The target was a SWIM-type domain-containing protein from Thermoproteota, possibly represented here by a single domain.

Target sequence: MTVEARSGGVDAQGYLLARRLGELRDRLRRAIESPSPEARAAQGELRVVRLARMPVELWVVLGRESDYLVVPGTYCSCPHFMIHVLGMGQLEPCYHLVAVELARRTGRFHDLSETLLPEKLADIVLEIVAGARTVTLRRILYGFERSRQRE

The site spanned several helices and the neighbouring strands and loops, offering a largely nonpolar surface with some charged residues. The starting design was a 63-residue minibinder of two helices joined by a loop.

Starting sequence: MSKKLKKQFEKYLQKFMATIKALQELDEESDDDSPEVVEKFQELMKKLKENIKKKEEIVEEGQ

Predicted starting complex, target first:
């Protein structure tokens, strides 16, 4: 057999990436014990939102300039995750993943997972990926008359 | 956003979530690093990257 047959369509960088989700989760468990200022602020300012529980948990972290789509322990739409974790295999979790883990453990988040309609979920995700910030989510959270929060 | 584009995006959102689910399930089962398990991880990661690229194409068509 040749070296090409031994590679089997899987490159060496691919092997490293496949193994790293478990390590990412281990690093997240450690990071929540001493979270960055950004992760603490997102939690303290109640900027963490759960949108759905099935088929996977889908969350948003509201930011100043951008909002971020997060799957706990697995994925974030931010440039750090896309470039450094998925692309380069660097295992330092972004603060958005940490903030979601903190929120999941403390219960301090807006939970829309039982009430959010599927079409609103799609609007929110599209707004994040296309326009960086979700107006739809902010209207739901803050927007009865924009000055009141939901009880 | 057009009704057609939004429906197309909903399909890709479902596919994105299904791919993430499959990746989580495989990671929970991945105590063994057989070539078959590694190949499945690669296929799922490739699909995830393709789903991300596809959403960008949908957004551009909707502009």
């Amino acid at each position: 057999m040749t070296v090409e047959a031994r590679s089997g369509g899987v490159d060496a960088q691919g092997y490293l990436l496949a193994r790293r989700l478990g390590e990412l989760r281990d690093r997240l468990r450690r990071a929540i014990e001493s979270p960055s200022p950004e992760a603490r602020a997102a939690q303290g300012e109640l900027r963490v939102v759960r949108l759905a529980r099935m088929p996977v948990e889908l969350w948003v972290v509201l930011g100043r300039e951008s909002d971020y789509l997060v799957v706990p322990g697995t994925y974030c739409s931010c440039p750090h995750f896309m470039i450094h974790v998925l692309g380069m295999g660097q295992l330092e979790p972004c603060y958005h993943l940490v903030a979601v883990e903190l929120a999941r453990r403390t219960g301090r988040f807006h939970d829309l997972s039982e009430t959010l309609l599927p079409e609103k979920l799609a609007d929110i995700v599209l707004e994040i990926v296309a326009g960086a910030r979700t107006v739809t989510l902010r209207r739901i959270l803050y927007g009865f008359e924009r000055s009141r929060q939901r009880e | 956003m057009s009704k057609k584009l939004k429906k197309q995006f909903e399909k890709y959102l479902q596919k994105f979530m299904a791919t993430i689910k499959a990746l989580q399930e495989l990671d929970e089962e991945s105590d063994d690093d057989s070539p078959e398990v590694v190949e499945k991880f690669q296929e799922l990661m490739k699909k995830l990257k393709e789903n991300i690229k596809k959403k960008e194409e949908i957004v551009e068509e909707g502009q």

All structures and effects on binding came from computational predictions of the complex, and none was measured.

On the binder's first helix, Phe9 and Leu13 lay against the target helix bearing Val125, while Phe16, Met17 and Ile20 covered the area around target Val56 and Tyr75. Binder Asp27 and Asp33 formed salt bridges with target Arg25 and Arg19, respectively. The second helix ran from target Tyr15 to Ala130. Each variant was made from the current lead, initially this design, and its substitutions were kept only if predicted binding improved.

The first variant changed leucine 13 to arginine and serine 30 to tryptophan. Leu13 had rested against target Ala122 and Val125, whereas Ser30, in the binder's loop, had no consistent partner. Predicted binding was reduced, and the binder could not be placed reliably. A charge on a nonpolar patch was a plausible cause, though the tryptophan may have contributed.

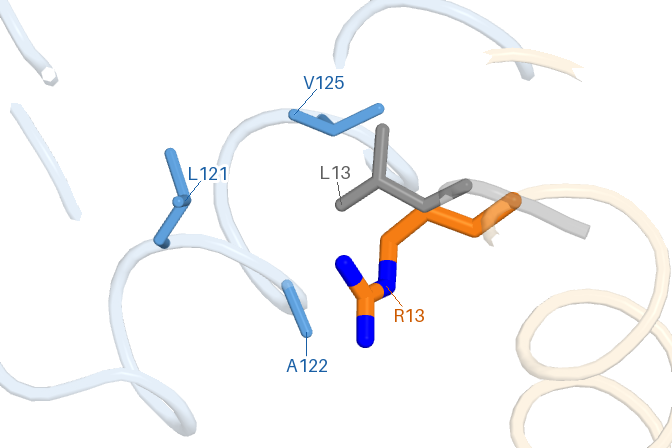
Leucine 13 to arginine beside target Leu121, Ala122 and Val125, with the old side chain gray, the new one orange and target residues blue. These views use one predicted model apiece and draw its polar contacts as dashes; the text goes by what most predictions agree on, which may be fewer bonds.

Alanine 18 to asparagine altered a first-helix position with no regular target contact. Predicted binding was unchanged. The asparagine only grazed target Pro55, and binder Phe9 lost touch with target Val129.

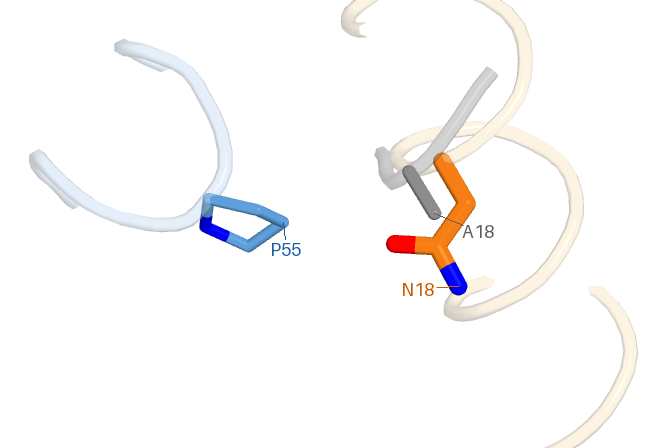
Alanine 18 to asparagine, with target Pro55.

Glutamate 39 to lysine reversed a charge on the second helix, again where the binder had no lasting contact. The model saw little difference. The lysine also stayed free, suggesting that it faced solvent, although binder Leu13 slipped off target Ala122.

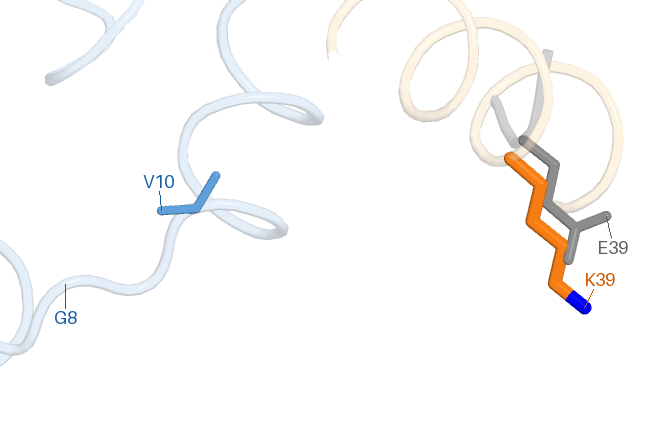
Glutamate 39 to lysine, with target Gly8 and Val10.

Aspartate 27 to isoleucine replaced the first helix's salt-bridge partner for target Arg25. This variant was a poorer predicted binder, with no dependable placement. A branched hydrocarbon probably suited the arginine's polar surroundings badly.

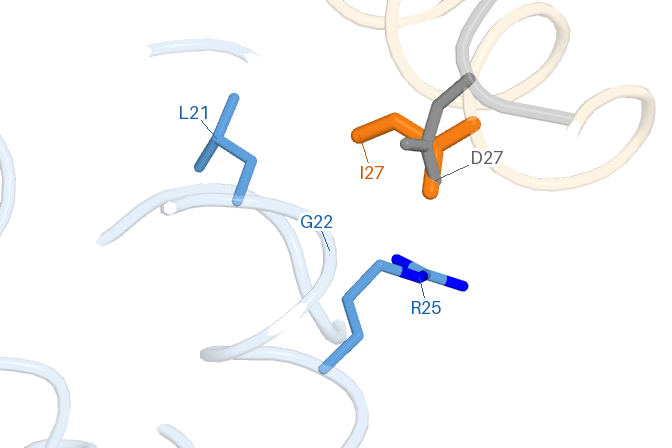
Aspartate 27 to isoleucine near target Leu21, Gly22 and Arg25.

On the second helix, glutamate 39 to serine was paired with glutamine 42 to leucine. Only the glutamine had touched the target, at Gly14. Together they were expected to hurt binding. The bound arrangement was uncertain, so contacts could not show which substitution mattered.

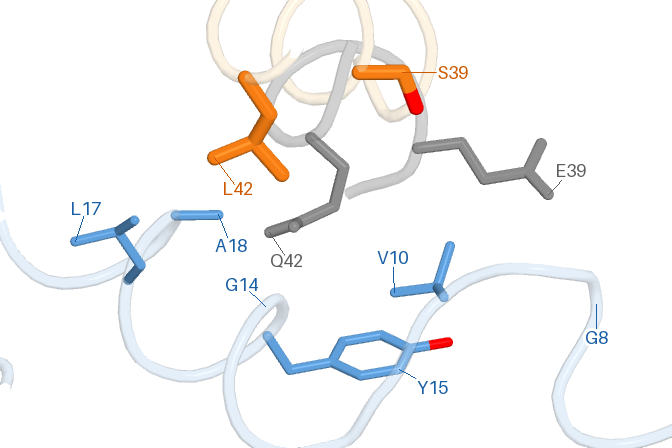
Glutamate 39 to serine and glutamine 42 to leucine, overlaid on the earlier pose near target Val10, Gly14, Tyr15 and Ala18.

Methionine 17 to tryptophan came with valine 38 to tryptophan. Met17 had nestled among target Pro55, Val56 and Leu58, and Val38, on the binder's second helix, had met target Tyr15. By the model, the variant was less likely to bind, and no clear binding mode emerged. Either indole ring may have been too bulky for its place.

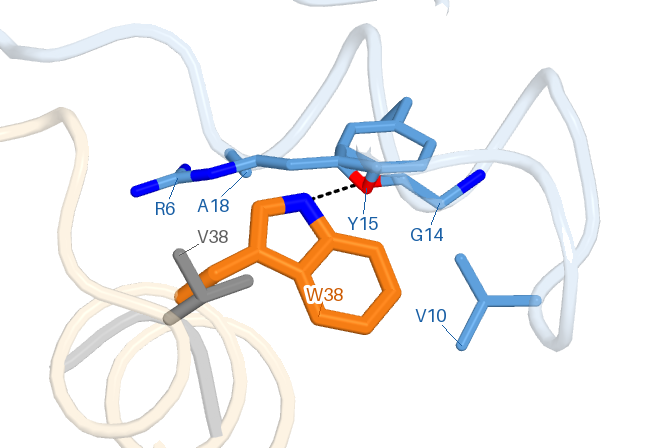
Valine 38 to tryptophan near target Gly14, Tyr15 and Ala18.

Phenylalanine 41 to methionine exchanged a second-helix ring lying on target Ala18 for a flexible chain. Predicted binding stayed about level. The methionine found no stable partner and the binder shifted, gaining contacts with target Tyr15, Gly22 and Leu126 while its own Phe9 and Ile20 lost some of theirs. Gains and losses may have cancelled.

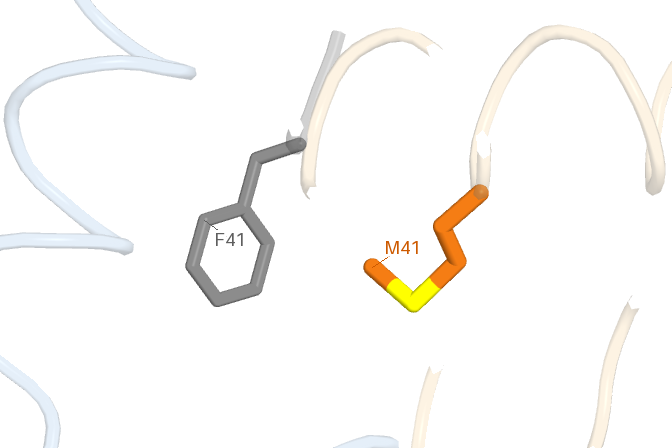
Phenylalanine 41 to methionine, with the old binder overlaid on the new pose and no target residue near enough to draw.

Leucine 13 to alanine shortened the side chain facing target Ala122 and Val125. Predicted binding was reduced, and the model settled on no convincing complex. Since no charge was introduced, the loss suggested that the leucine's nonpolar bulk itself mattered.

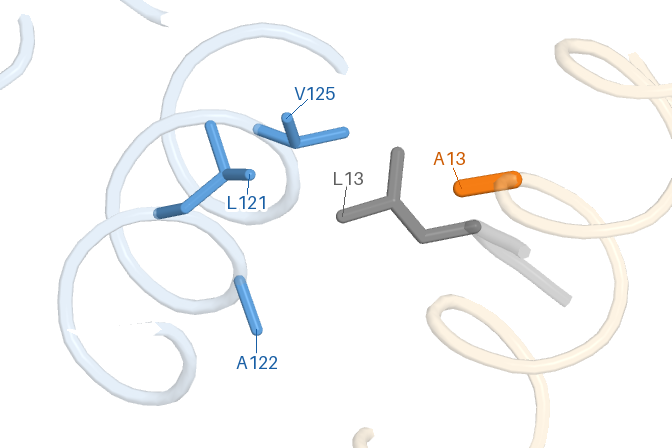
Leucine 13 to alanine beside target Leu121, Ala122 and Val125.

Phenylalanine 41 to tyrosine and methionine 45 to leucine lay a turn apart on the second helix. The phenylalanine had contacted target Ala18, and the methionine target Leu17 and Leu86. The variant was a better predicted binder and became the current lead. Its contacts did not explain the gain: Tyr41 merely brushed target Leu21, and Leu45 had no persistent partner. Neither substitution could be credited separately.

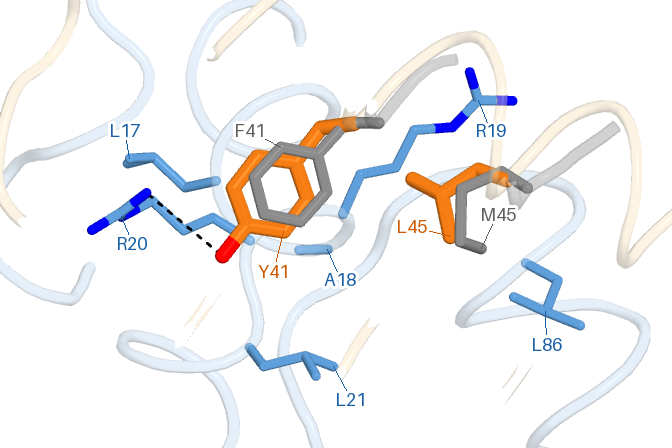
Phenylalanine 41 to tyrosine and methionine 45 to leucine, with target Leu17, Ala18, Leu21 and Leu86.

Aspartate 27 to tryptophan was combined with valine 59 to tryptophan. In the current lead, the aspartate touched target Leu21 and paired with Arg25, while the valine, late in the second helix, sat against target Ala130. Predicted binding fell sharply, leaving no trustworthy structure. Loss of the salt bridge, crowding by the large rings, or both could have been responsible.

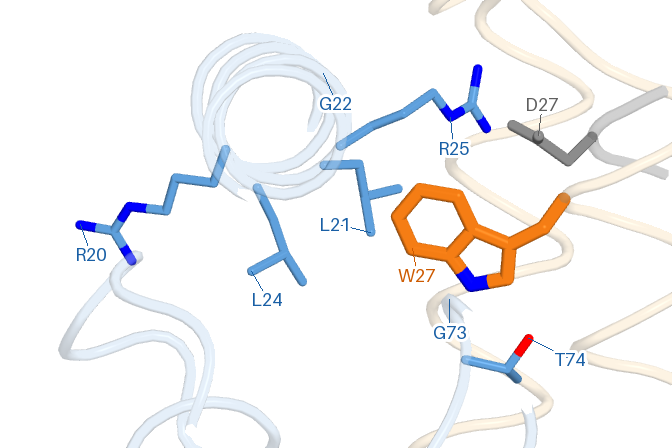
Aspartate 27 to tryptophan near target Leu21, Gly22, Arg25 and Thr74.

Isoleucine 20 to proline and lysine 21 to arginine changed neighbours in the first helix. The isoleucine had covered target Val71, Thr74 and Tyr75; the lysine had touched target Val56 and hydrogen-bonded to the Pro55 backbone. This was a far poorer predicted binder, whose position could not be resolved. Proline, which lacks the backbone hydrogen that a helix needs, was the likelier culprit, but it was not tested alone.

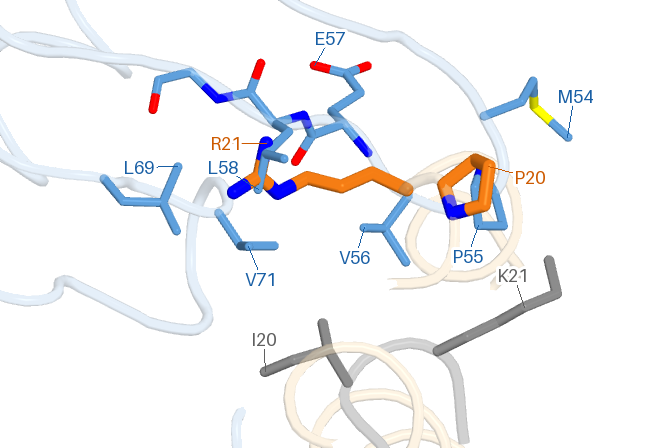
Isoleucine 20 to proline and lysine 21 to arginine, overlaid on the earlier pose near target Pro55, Val56, Leu58 and Val71.

Lysine 55 to leucine replaced a second-helix residue that leaned on target Val129. Predicted binding was greatly improved, and the variant became the current lead. Leu55 itself only skimmed Val129, but new contacts joined binder Met17 to target Leu58, binder Ile52 to target Tyr75, and binder Glu56 to target Val129. Removing a charge beside a nonpolar surface may have let both helices seat better.

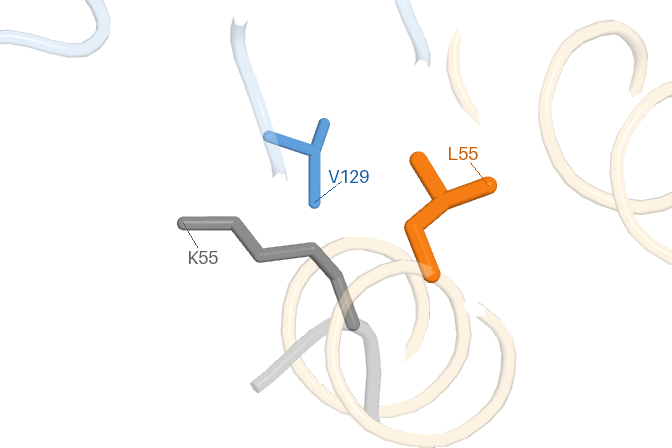
Lysine 55 to leucine, with target Val129.

Tyrosine 41 to phenylalanine removed the hydroxyl from a ring that by now lay against target Ala18, Arg20 and Leu21. Predicted binding was essentially unchanged, so the current lead kept tyrosine. The phenylalanine still reached Ala18 and Leu21, implying that the hydroxyl added little.

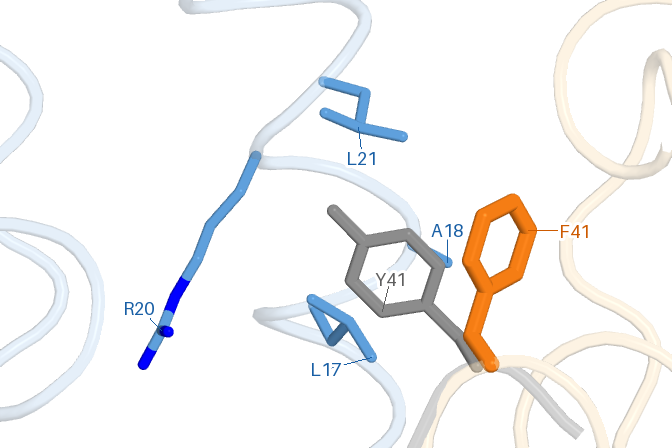
Tyrosine 41 to phenylalanine beside target Leu17, Ala18, Arg20 and Leu21.

Aspartate 27 to glutamate was then tried together with tyrosine 41 to phenylalanine. The aspartate had engaged target Leu21, the Gly22 backbone and Arg25, next to the tyrosine's patch. The pair was expected neither to help nor to hurt. Glu27 lost the salt bridge but kept the other contacts, and Phe41 met target Ala18, Arg19 and Leu21. The bridge thus seemed dispensable while an acidic side chain still hydrogen-bonded to the target backbone.

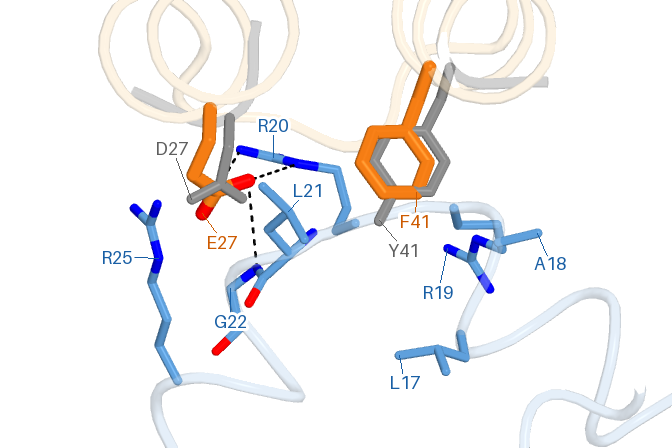
Aspartate 27 to glutamate and tyrosine 41 to phenylalanine, with target Ala18, Arg19, Leu21, Gly22 and Arg25.

Valine 38 to leucine enlarged a residue in faint contact with target Tyr15 and Ala18. The result was a comparable predicted binder. Leucine sat more firmly on Tyr15, perhaps offset by lost packing between binder Phe16 and target Leu69, and between binder Asp33 and target Arg19.

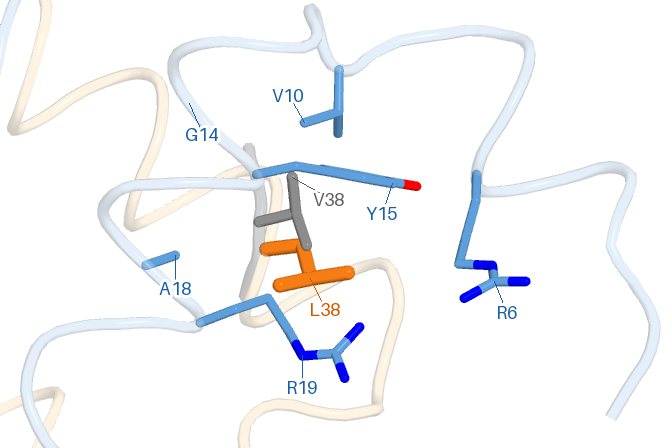
Valine 38 to leucine near target Tyr15, Ala18 and Arg19.

Aspartate 33 to tyrosine replaced the loop's salt-bridge partner for target Arg19. Predicted binding held steady. The tyrosine spread over target Tyr15, Ala18 and Arg19 and hydrogen-bonded to the Ala18 backbone, apparently making up for the charge pair. Binder Asp27 shifted its packing from target Leu21 to Arg25.

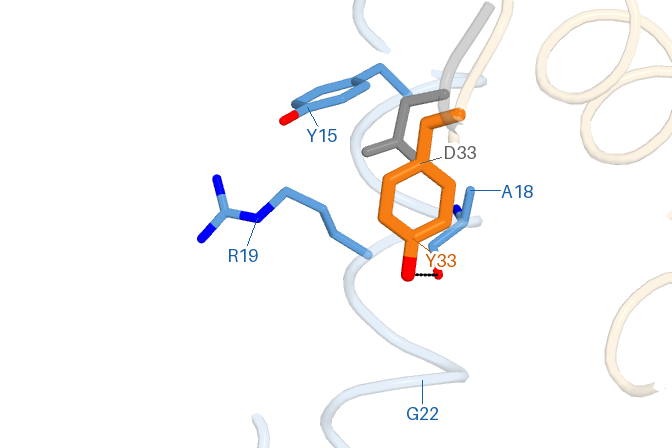
Aspartate 33 to tyrosine, with target Tyr15, Ala18, Arg19 and Gly22.

Tyrosine 41 to leucine accompanied glutamine 42 to phenylalanine. The tyrosine had covered target Ala18, Arg20 and Leu21, while the glutamine scarcely reached target Gly14. By the model, binding was about as likely as before. Leu41 retained target Ala18 and Leu21, and Phe42 lay on target Asp11, Gly14 and Tyr15. Binder Asp33, however, parted from target Arg19, which may have balanced the added packing.

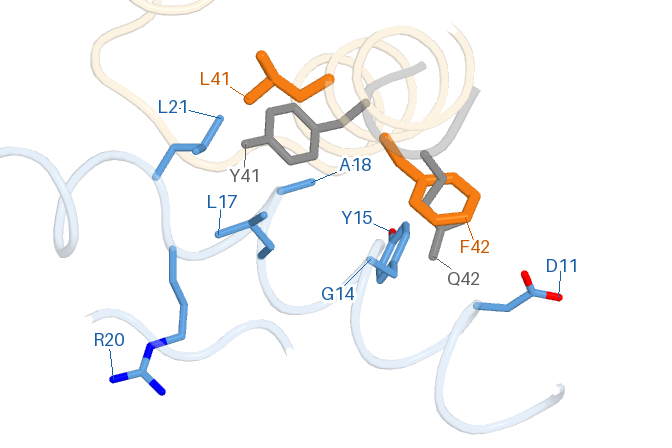
Tyrosine 41 to leucine and glutamine 42 to phenylalanine near target Asp11, Gly14, Tyr15, Ala18 and Leu21.

Isoleucine 20 to valine, made with tyrosine 41 to phenylalanine, trimmed the side chain lying on target Val56, Val71, Thr74 and Tyr75. Predicted binding hardly moved. Val20 kept only target Val71 and Thr74, and Phe41 met target Ala18 and Leu21. A slightly smaller branched residue appeared sufficient.

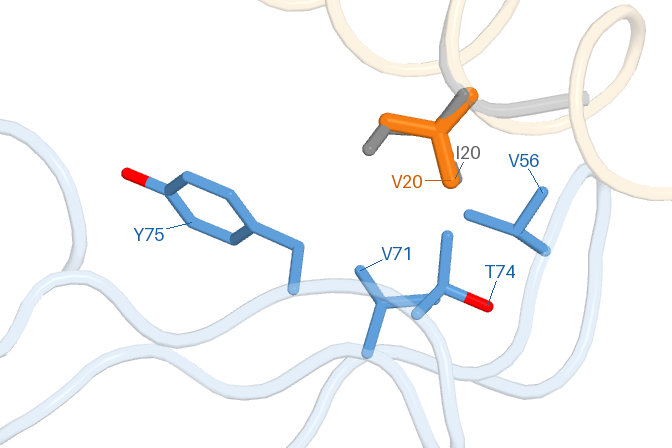
Isoleucine 20 to valine among target Val56, Val71, Thr74 and Tyr75.

Glutamine 24 to isoleucine was joined by valine 38 to alanine. The glutamine, on the first helix, had hydrogen-bonded to target Thr74, and the valine had lightly touched target Tyr15 and Ala18. Predicted binding was unchanged. Ile24 made glancing contacts with target Leu21, Arg25, Val56, Val71 and Thr74, Ala38 made none that lasted, and binder Met17 and Ile20 lost some packing. The hydrogen bond seemed not to be essential.

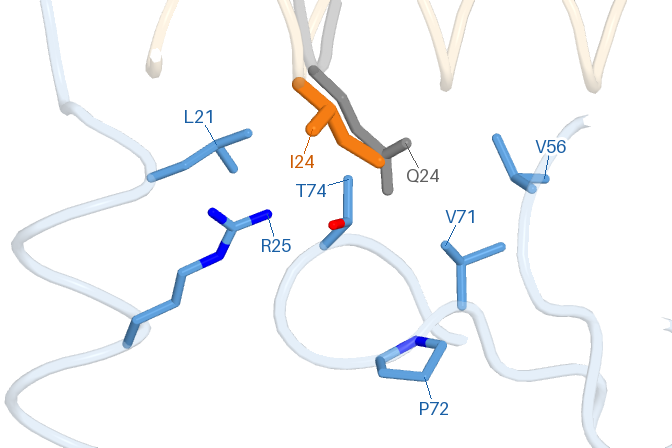
Glutamine 24 to isoleucine near target Leu21, Arg25, Val56, Val71 and Thr74.

The best design overall carried phenylalanine 41 to tyrosine, methionine 45 to leucine and lysine 55 to leucine. It was a far better predicted binder than the start, with a confidently modelled interface.

Final sequence: MSKKLKKQFEKYLQKFMATIKALQELDEESDDDSPEVVEKYQELLKKLKENIKKLEEIVEEGQ

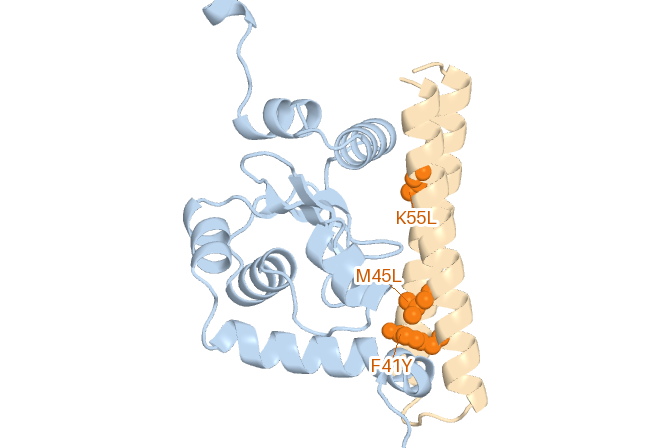
The final complex, with the target pale blue, the binder pale orange and the substituted side chains as orange spheres.

The predictions favored a binder with a continuous nonpolar face on an unbroken first helix: Phe9 and Leu13 against the region of target Val125, and Phe16, Met17 and Ile20 across the surface around target Val56 and Tyr75. Binder position 13 appeared to need leucine's bulk, while position 20 accepted valine. On the second helix, they favored leucine over lysine at position 55, beside target Val129, along with the pairing of Tyr41 and Leu45 near target Leu17 to Leu21, although phenylalanine or leucine also served at position 41. An acidic residue was preferred at binder position 27, facing target Gly22 and Arg25, whereas binder positions 18, 24 and 33 tolerated the alternatives tried. The substitutions to avoid were alanine at 13 and isoleucine at 27. With less certainty, because they came in pairs, the predictions also argued against a charge at 13, proline at 20, and tryptophan at 17, 27, 38 or 59.